Mutating a minibinder against a universal stress protein

The target is a universal stress protein from Carnobacteriaceae.

Target sequence: MRSDYKNILVPVDGSEQAEQSFKTAVEIAKRNNAKLHILYVLDTRNVSLSPEYQPVTTGMTDHVEKQFVQEMVKYATEAGVETQETITNGNPLTLIAEAFPKEYDIDLIIVGATGKGAITRALVGSVSQYVVKHAPCDVLVAR

Starting minibinder sequence: SPPVALLAVRDDDGRARAIEFLDEDDDVVATFTPADDGDAGDYPGIVRIERRDAPPRIVRREPGDTLILVPDGVEVRPN

In silico complex, binder last:
């Protein structure tokens, strides 16, 4: 199957696998003249909600995450790809597979595989398995 | 060439339609089409394996079978 994708979602997390899938997403967005939605999720399953520790959704509290996302935006815009970036707190599984596809009319989600021969095993564990199973749109699992 | 990506394809209703295995040129080298009776999450179905200069090879995948990446595409290994 090939379609004219219009809104592509690429989750990024600073890992090598996410970097590789991001570069693939830029190339596919360029070929399709699609908008690339770059999503960085600050996983609140590991974040304290105490009064001393403010949620990042009011803005970046750590320069590293902001700088990382801005580098991704710069890479994509220099390749001629229209982008929209979001840094948010939440559960990455439901944000990637459910909330963002609904809100932004995502028609392709691009996630990375892990390990040697891992493409078929991406359906067995991790974020990639959840996204493939639950997303309402096409999902590319790439190395 | 061995596959380097897979594409999970959905229909307009969001239902899983196929899994396509792609080579480095984005050509489809194999396609898994699940059957409609996959309530258990390990769906049986049909694997179509593309071949150069030959008709596609059609193989049934049963629950528990493994899809193996090989130099010419995909093989089904029975459990």
């Amino acid at each position: 199957m090939r379609s004219d994708y219009k809104n592509i979602l690429v989750p990024v997390d600073g890992s090598e696998q996410a970097e590789q899938s991001f570069k693939t997403a830029v190339e596919i967005a360029k070929r399709n003249n699609a908008k690339l939605h770059i999503l960085y999720v600050l996983d609140t399953r590991n974040v304290s909600l105490s009064p001393e520790y403010q949620p990042v959704t009011t803005g970046m509290t750590d320069h590293v995450e902001k700088q990382f996302v801005q580098e991704m935006v710069k890479y994509a815009t220099e390749a001629g790809v229209e982008t929209q970036e979001t840094i948010t707190n939440g559960n990455p599984l439901t944000l990637i597979a459910e909330a963002f596809p609904k809100e932004y009319d995502i028609d392709l989600i691009i996630v990375g595989a892990t390990g040697k021969g891992a493409i078929t095993r991406a359906l067995v564990g991790s974020v990639s398995q959840y996204v493939v199973k639950h997303a309402p749109c096409d999902v590319l699992v790439a190395r | 060439s061995p596959p380097v990506a897979l594409l999970a394809v959905r229909d307009d209703d969001g239902r899983a339609r196929a899994i396509e295995f792609l080579d480095e040129d984005d050509d489809v080298v194999a396609t898994f089409t699940p059957a409609d009776d996959g309530d258990a999450g390990d769906y049986p179905g049909i694997v179509r394996i593309e071949r150069r200069d030959a008709p596609p090879r059609i193989v049934r995948r049963e629950p528990g079978d493994t899809l193996i990446l090989v130099p010419d595409g995909v093989e089904v290994r029975p459990n």

Every structure and every effect on binding described here is a computer prediction, not a measurement.

The first mutant carries V9→F in the binder's first strand, where valine grazes target D138. The modelled interface deteriorates, and the starting design remains the running best. The mutant cannot be placed reliably on the target; perhaps the ring is too bulky here.

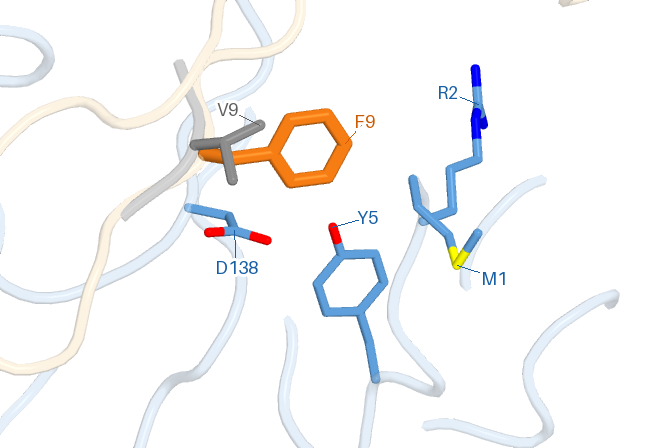
V9→F near target Y5 and D138, with the old side chain gray, the new one orange and target residues blue. Throughout, dashed lines are the polar contacts of just the one model drawn; some don't hold up in repeat predictions, and the text doesn't count them.

Next come A16→V in a loop, L22→F in strand two and T66→V in strand six. Of these, only L22 reaches the target, brushing L140. The modelled interface improves, and all three mutations are kept. V16, F22 and V66 lightly touch target V132, M1 and R121, respectively. Extra nonpolar surface may help, though no single mutation can be credited.

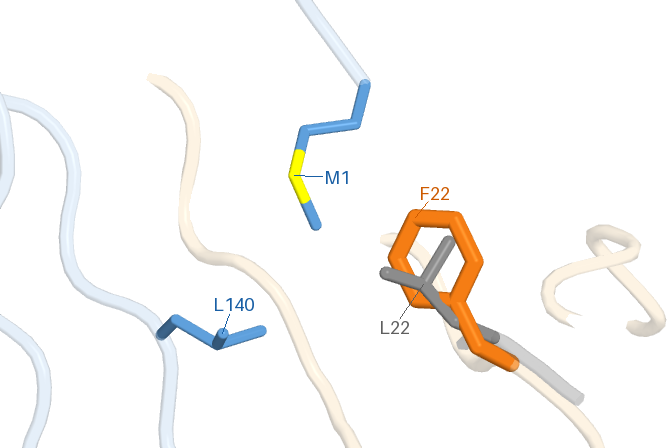
L22→F beside target M1 and L140.

R10→L, G41→E and L69→T are tried together. Binder R10 hydrogen-bonds to the backbone of target V132 and A135, G41 skims target K133, and L69 rests against target I119 and T120. The modelled interface deteriorates sharply, leaving no dependable pose. Leucine's side chain cannot form hydrogen bonds, which is one possible cause.

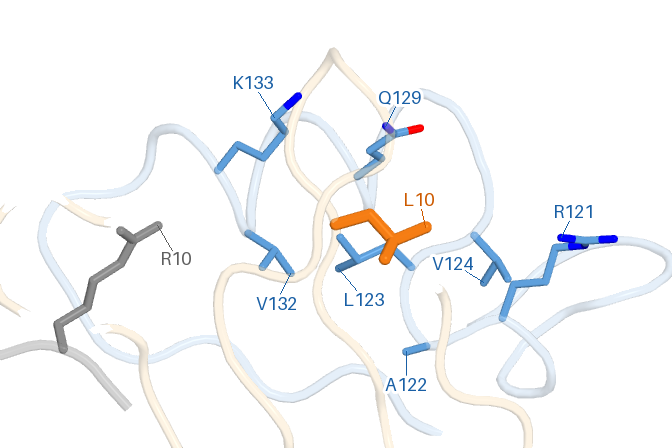
R10→L laid onto the earlier pose, near target V132 and K133.

Another mutant combines L6→V, E20→A, A40→D and Y43→G. Binder L6 lies against target V141 and pairs with its backbone; E20 and A40 graze target M1 and K133, while Y43 has no lasting contact. The modelled interface deteriorates greatly. Placement becomes uncertain, and the contacts do not reveal which change is responsible.

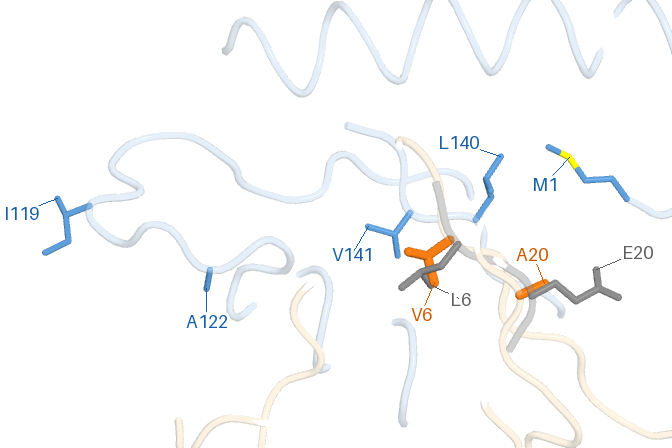
L6→V and E20→A with target M1, L140 and V141.

P3→R, A5→K and V66→I follow. Binder A5 sits against target A142, while P3 and V66 brush target R143 and R121. The result is a large deterioration of the modelled interface, with no settled pose. Two new positive charges near target R143 might repel it.

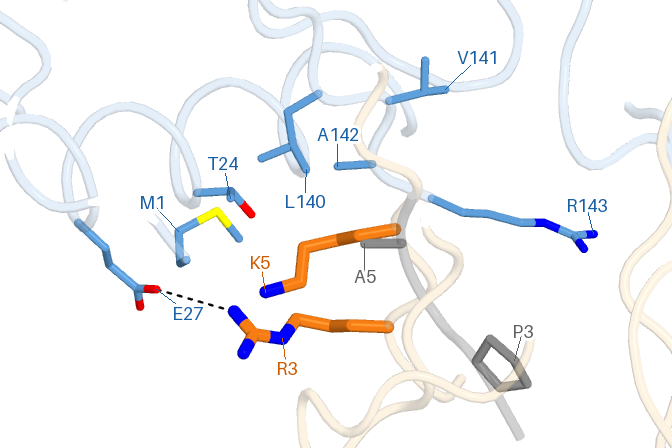
A5→K and P3→R near target A142 and R143.

R10→G alone removes the side chain that bonds to the backbone of target V132 and A135, from a residue that also contacts target C137. The modelled interface deteriorates severely, and the binder finds no clear position. Lost hydrogen bonds probably matter, and glycine's flexibility may also loosen the strand.

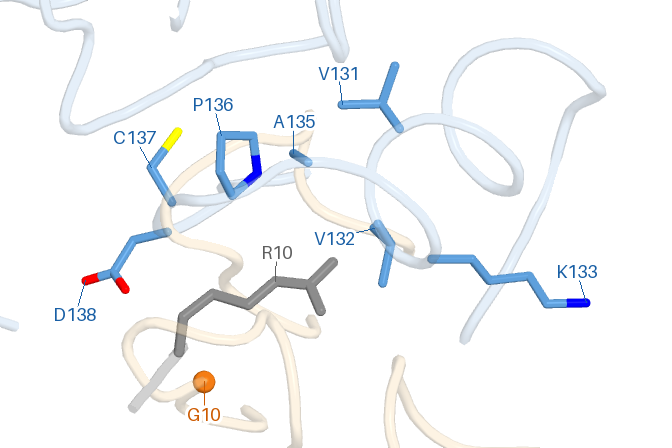
R10→G laid onto the earlier pose, beside target V132, A135 and C137.

R10→Y changes the same hydrogen-bonding residue, alongside F21→L and Y43→I. Binder F21 leans on target A122, and Y43 has no steady partner. Again the modelled interface deteriorates sharply, without a trustworthy pose. A rigid ring may fit poorly at position 10, although shrinking F21 could also contribute.

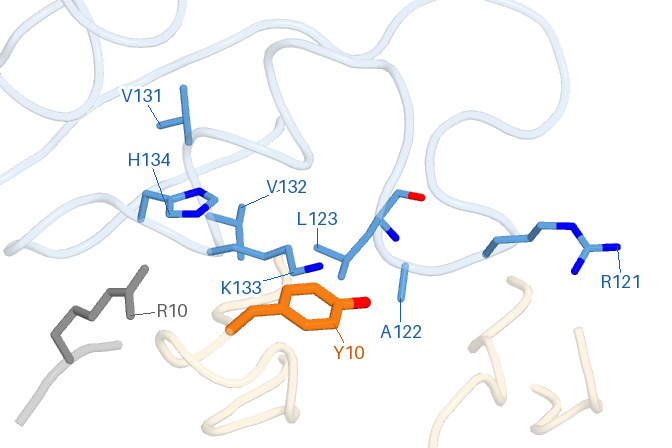
R10→Y laid onto the earlier pose, near target L123, V132 and K133.

A5→L, F21→W and F22→L alter residues that touch target A142, A122 and, faintly, M1. This combination makes the modelled interface deteriorate heavily. No reliable arrangement emerges, possibly because the larger side chains at 5 and 21 crowd their neighbours.

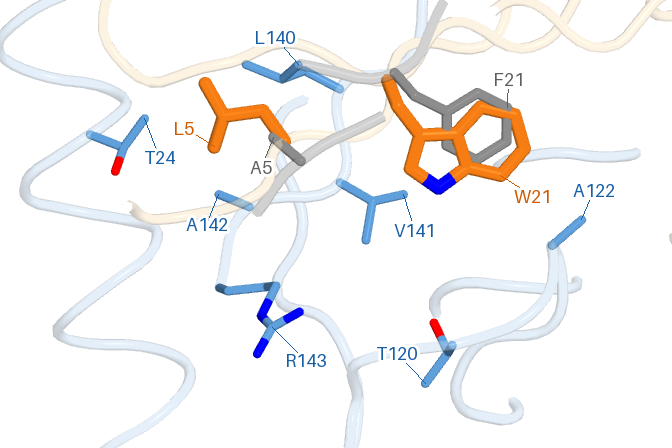
A5→L and F21→W with target A122 and A142.

L6→I, L7→K and A8→D rewrite the middle of strand one, joined by V16→I. Binder L6 and A8 pair with the backbone of target V141 and V139, L7 contacts target M1 and L140, and V16 grazes target V132. The modelled interface deteriorates greatly, and the pose is unresolved. Charges at 7 and 8 plausibly suit this nonpolar stretch poorly, since burying an unpaired charge is costly.

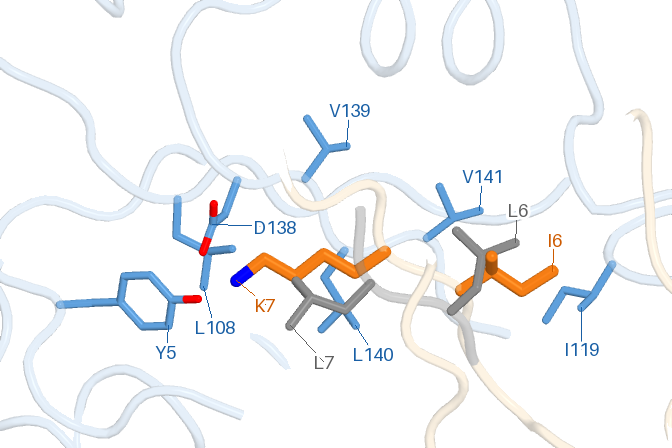
L6→I and L7→K laid onto the earlier pose, along target V139, L140 and V141.

L6→E puts a carboxylate where leucine lies against target V141. The modelled interface improves greatly, making this the running best. E6 retains the contact and backbone pairing with target V141, reaches target A122 and L123, hydrogen-bonds to the L123 backbone and forms a salt bridge with target R143. Elsewhere, binder A8, R10 and L69 gain interactions with target V132, C137 and R121, while A5 leaves target A142. The charge likely succeeds because it has polar partners within reach.

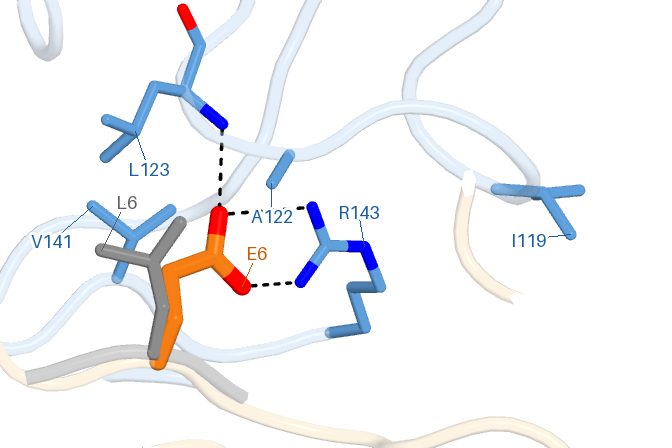
L6→E among target A122, L123, V141 and R143.

On this new background come P3→D, F22→Q and L69→F. Binder P3 skims target R143 and F22 contacts target M1; L69 pairs with the backbone of target T120 and nestles against target R121, A122 and R143. The modelled interface deteriorates severely, with no credible placement. Phenylalanine may not fit leucine's niche, but its effect is not isolated.

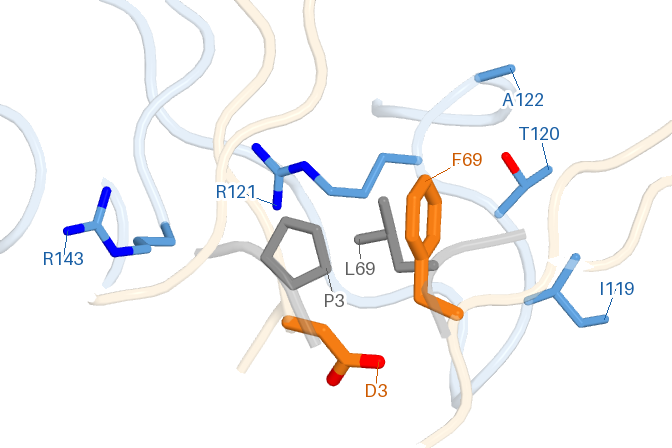
L69→F and P3→D near target T120, A122 and R143.

V4→L, E6→D and L69→I each preserve chemical class. Binder V4 and L69 make backbone bonds with target R143 and T120, and E6 links target L123 and R143. A steep deterioration of the modelled interface follows, and the pose becomes doubtful. Aspartate may be too short to reach both partners, or altered branching may disturb the other sites.

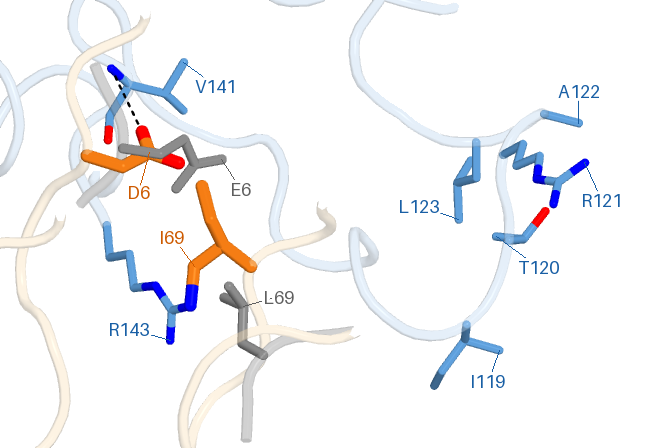
E6→D and L69→I with target T120, L123 and R143.

P3→D, E6→Y and V9→N replace that bridging glutamate and two residues that brush target R143 and D138. The modelled interface deteriorates sharply. The binder shifts: D3 takes over the salt bridge and backbone bond to target R143, while R10 loses packing against target A135 and P136. Y6 touches target A122 and V141 but lacks the bond to target L123. Apparently, a salt bridge from elsewhere does not make up for these losses.

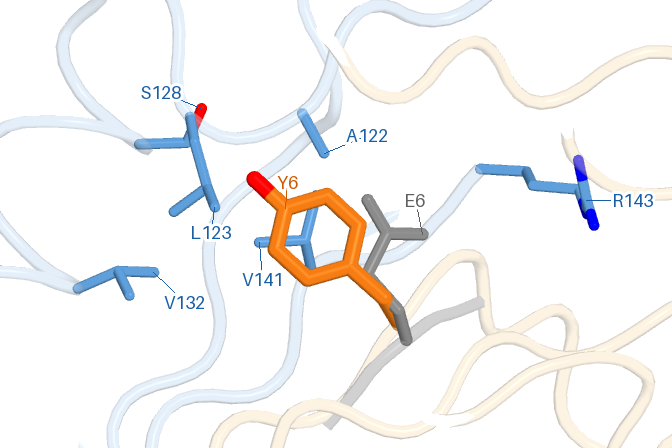
E6→Y among target A122, L123, V141 and R143.

V9→I, G41→L, Y43→S and I68→V arrive together. Binder V9 grazes target D138 and I68 contacts target R121, while loop residues G41 and Y43 have no stable contacts. Here the modelled interface improves, and all four join the running best. L41 settles against target L123, Q129 and V132, and I9 meets target D138 more fully. S43 stays free, V68 touches only lightly, and binder E6, L67 and L69 each shed some packing. Covering a largely nonpolar patch with L41 is a plausible explanation, though it is not tested alone.

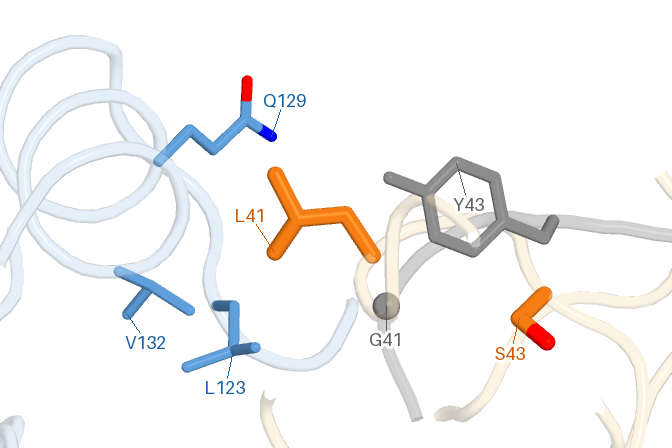
G41→L and Y43→S with target L123, Q129 and V132.

L67→P changes a strand-six residue whose backbone bonds to target A122. The modelled interface deteriorates greatly. The pose moves, P67 has no steady contact, and binder E6 loses target A122 and L123. Proline lacks an amide hydrogen and distorts strands, so it probably disrupts the pairing that holds this target loop near E6.

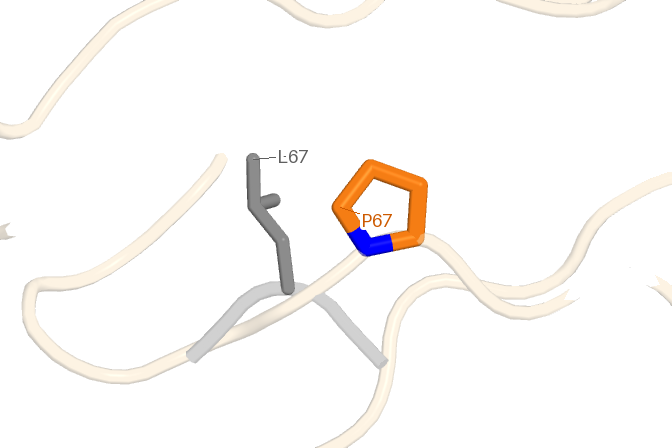
L67→P, with the old binder laid onto the new pose and no target residue close enough to draw.

E6→A, L7→P, R10→Q and V68→L are combined. Binder E6 bonds to target L123 and R143, L7 contacts target L140, R10 bonds to target V132, A135 and C137, and V68 skims target I119 through A122. The modelled interface deteriorates severely, leaving placement unclear. Losing the carboxylate or putting proline in a paired strand could each suffice, so little is learned about glutamine.

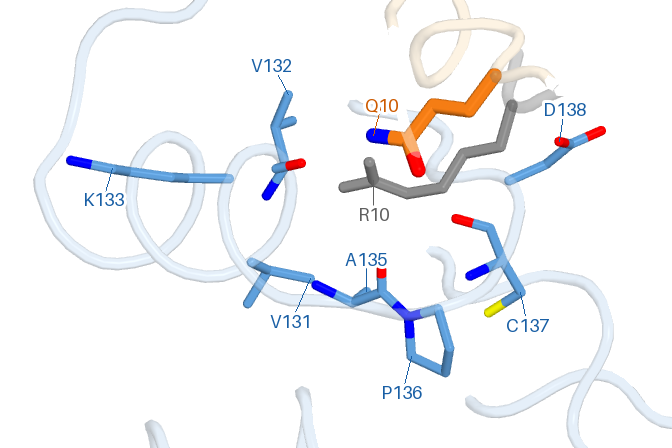
R10→Q laid onto the earlier pose, beside target V132, A135 and C137.

R10→N alone substitutes a short, neutral amide for the arginine bonded to target V132, A135 and C137. The modelled interface is essentially unchanged, and the running best keeps arginine. N10 loses the bond to target V132 but preserves those to target A135, C137 and D138. Set beside glycine's result, this suggests that hydrogen bonding matters more here than charge or length.

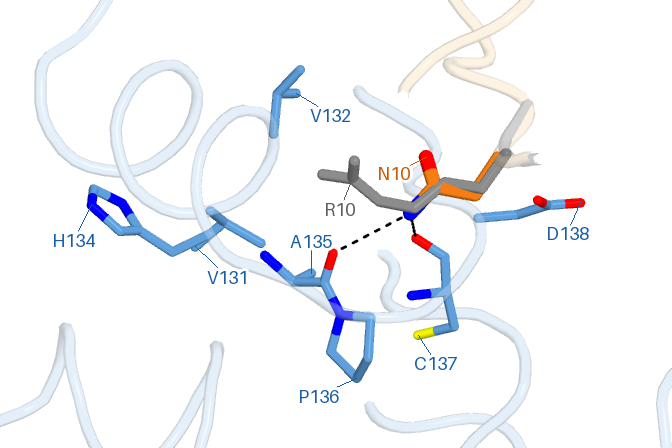
R10→N beside target A135, C137 and D138.

The best design overall carries L6→E, V9→I, A16→V, L22→F, G41→L, Y43→S, T66→V and I68→V. Its modelled interface is confidently predicted and greatly improved over the start.

Final sequence: SPPVAELAIRDDDGRVRAIEFFDEDDDVVATFTPADDGDALDSPGIVRIERRDAPPRIVRREPGDVLVLVPDGVEVRPN

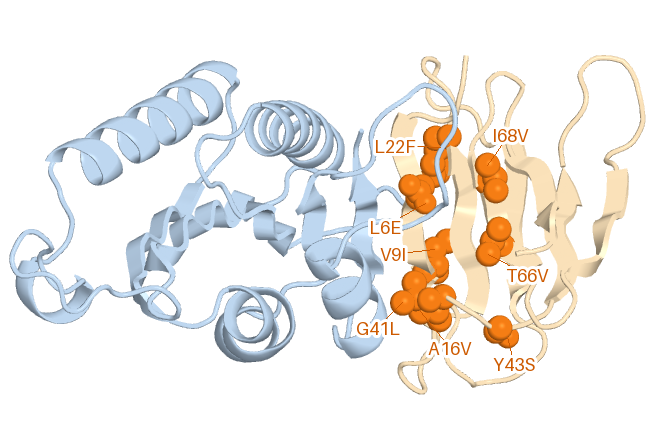
The whole final complex, target pale blue and binder pale orange, with side chains that differ from the start as orange spheres.

The predictions favor a binder that pairs backbones in two places: binder positions 4, 6 and 8 with target R143, V141 and V139, and positions 67 and 69 with target A122 and T120. The clearest side-chain preferences are glutamate at 6, reaching target L123 and R143, and a hydrogen-bonding arginine or asparagine at 10. Around these, the favored design sets nonpolar residues at 7, 8, 21, 41 and 69 against target L140, V132, A122, L123 and T120, and retains a salt bridge from binder D26 to target R31.

The predictions disfavor proline at 67, glycine at 10 and phenylalanine at 9. Less certainly, because the mutations came in groups, they also argue against charges at 7 and 8, larger residues at 5, and replacing E6 or L69 even with close chemical relatives.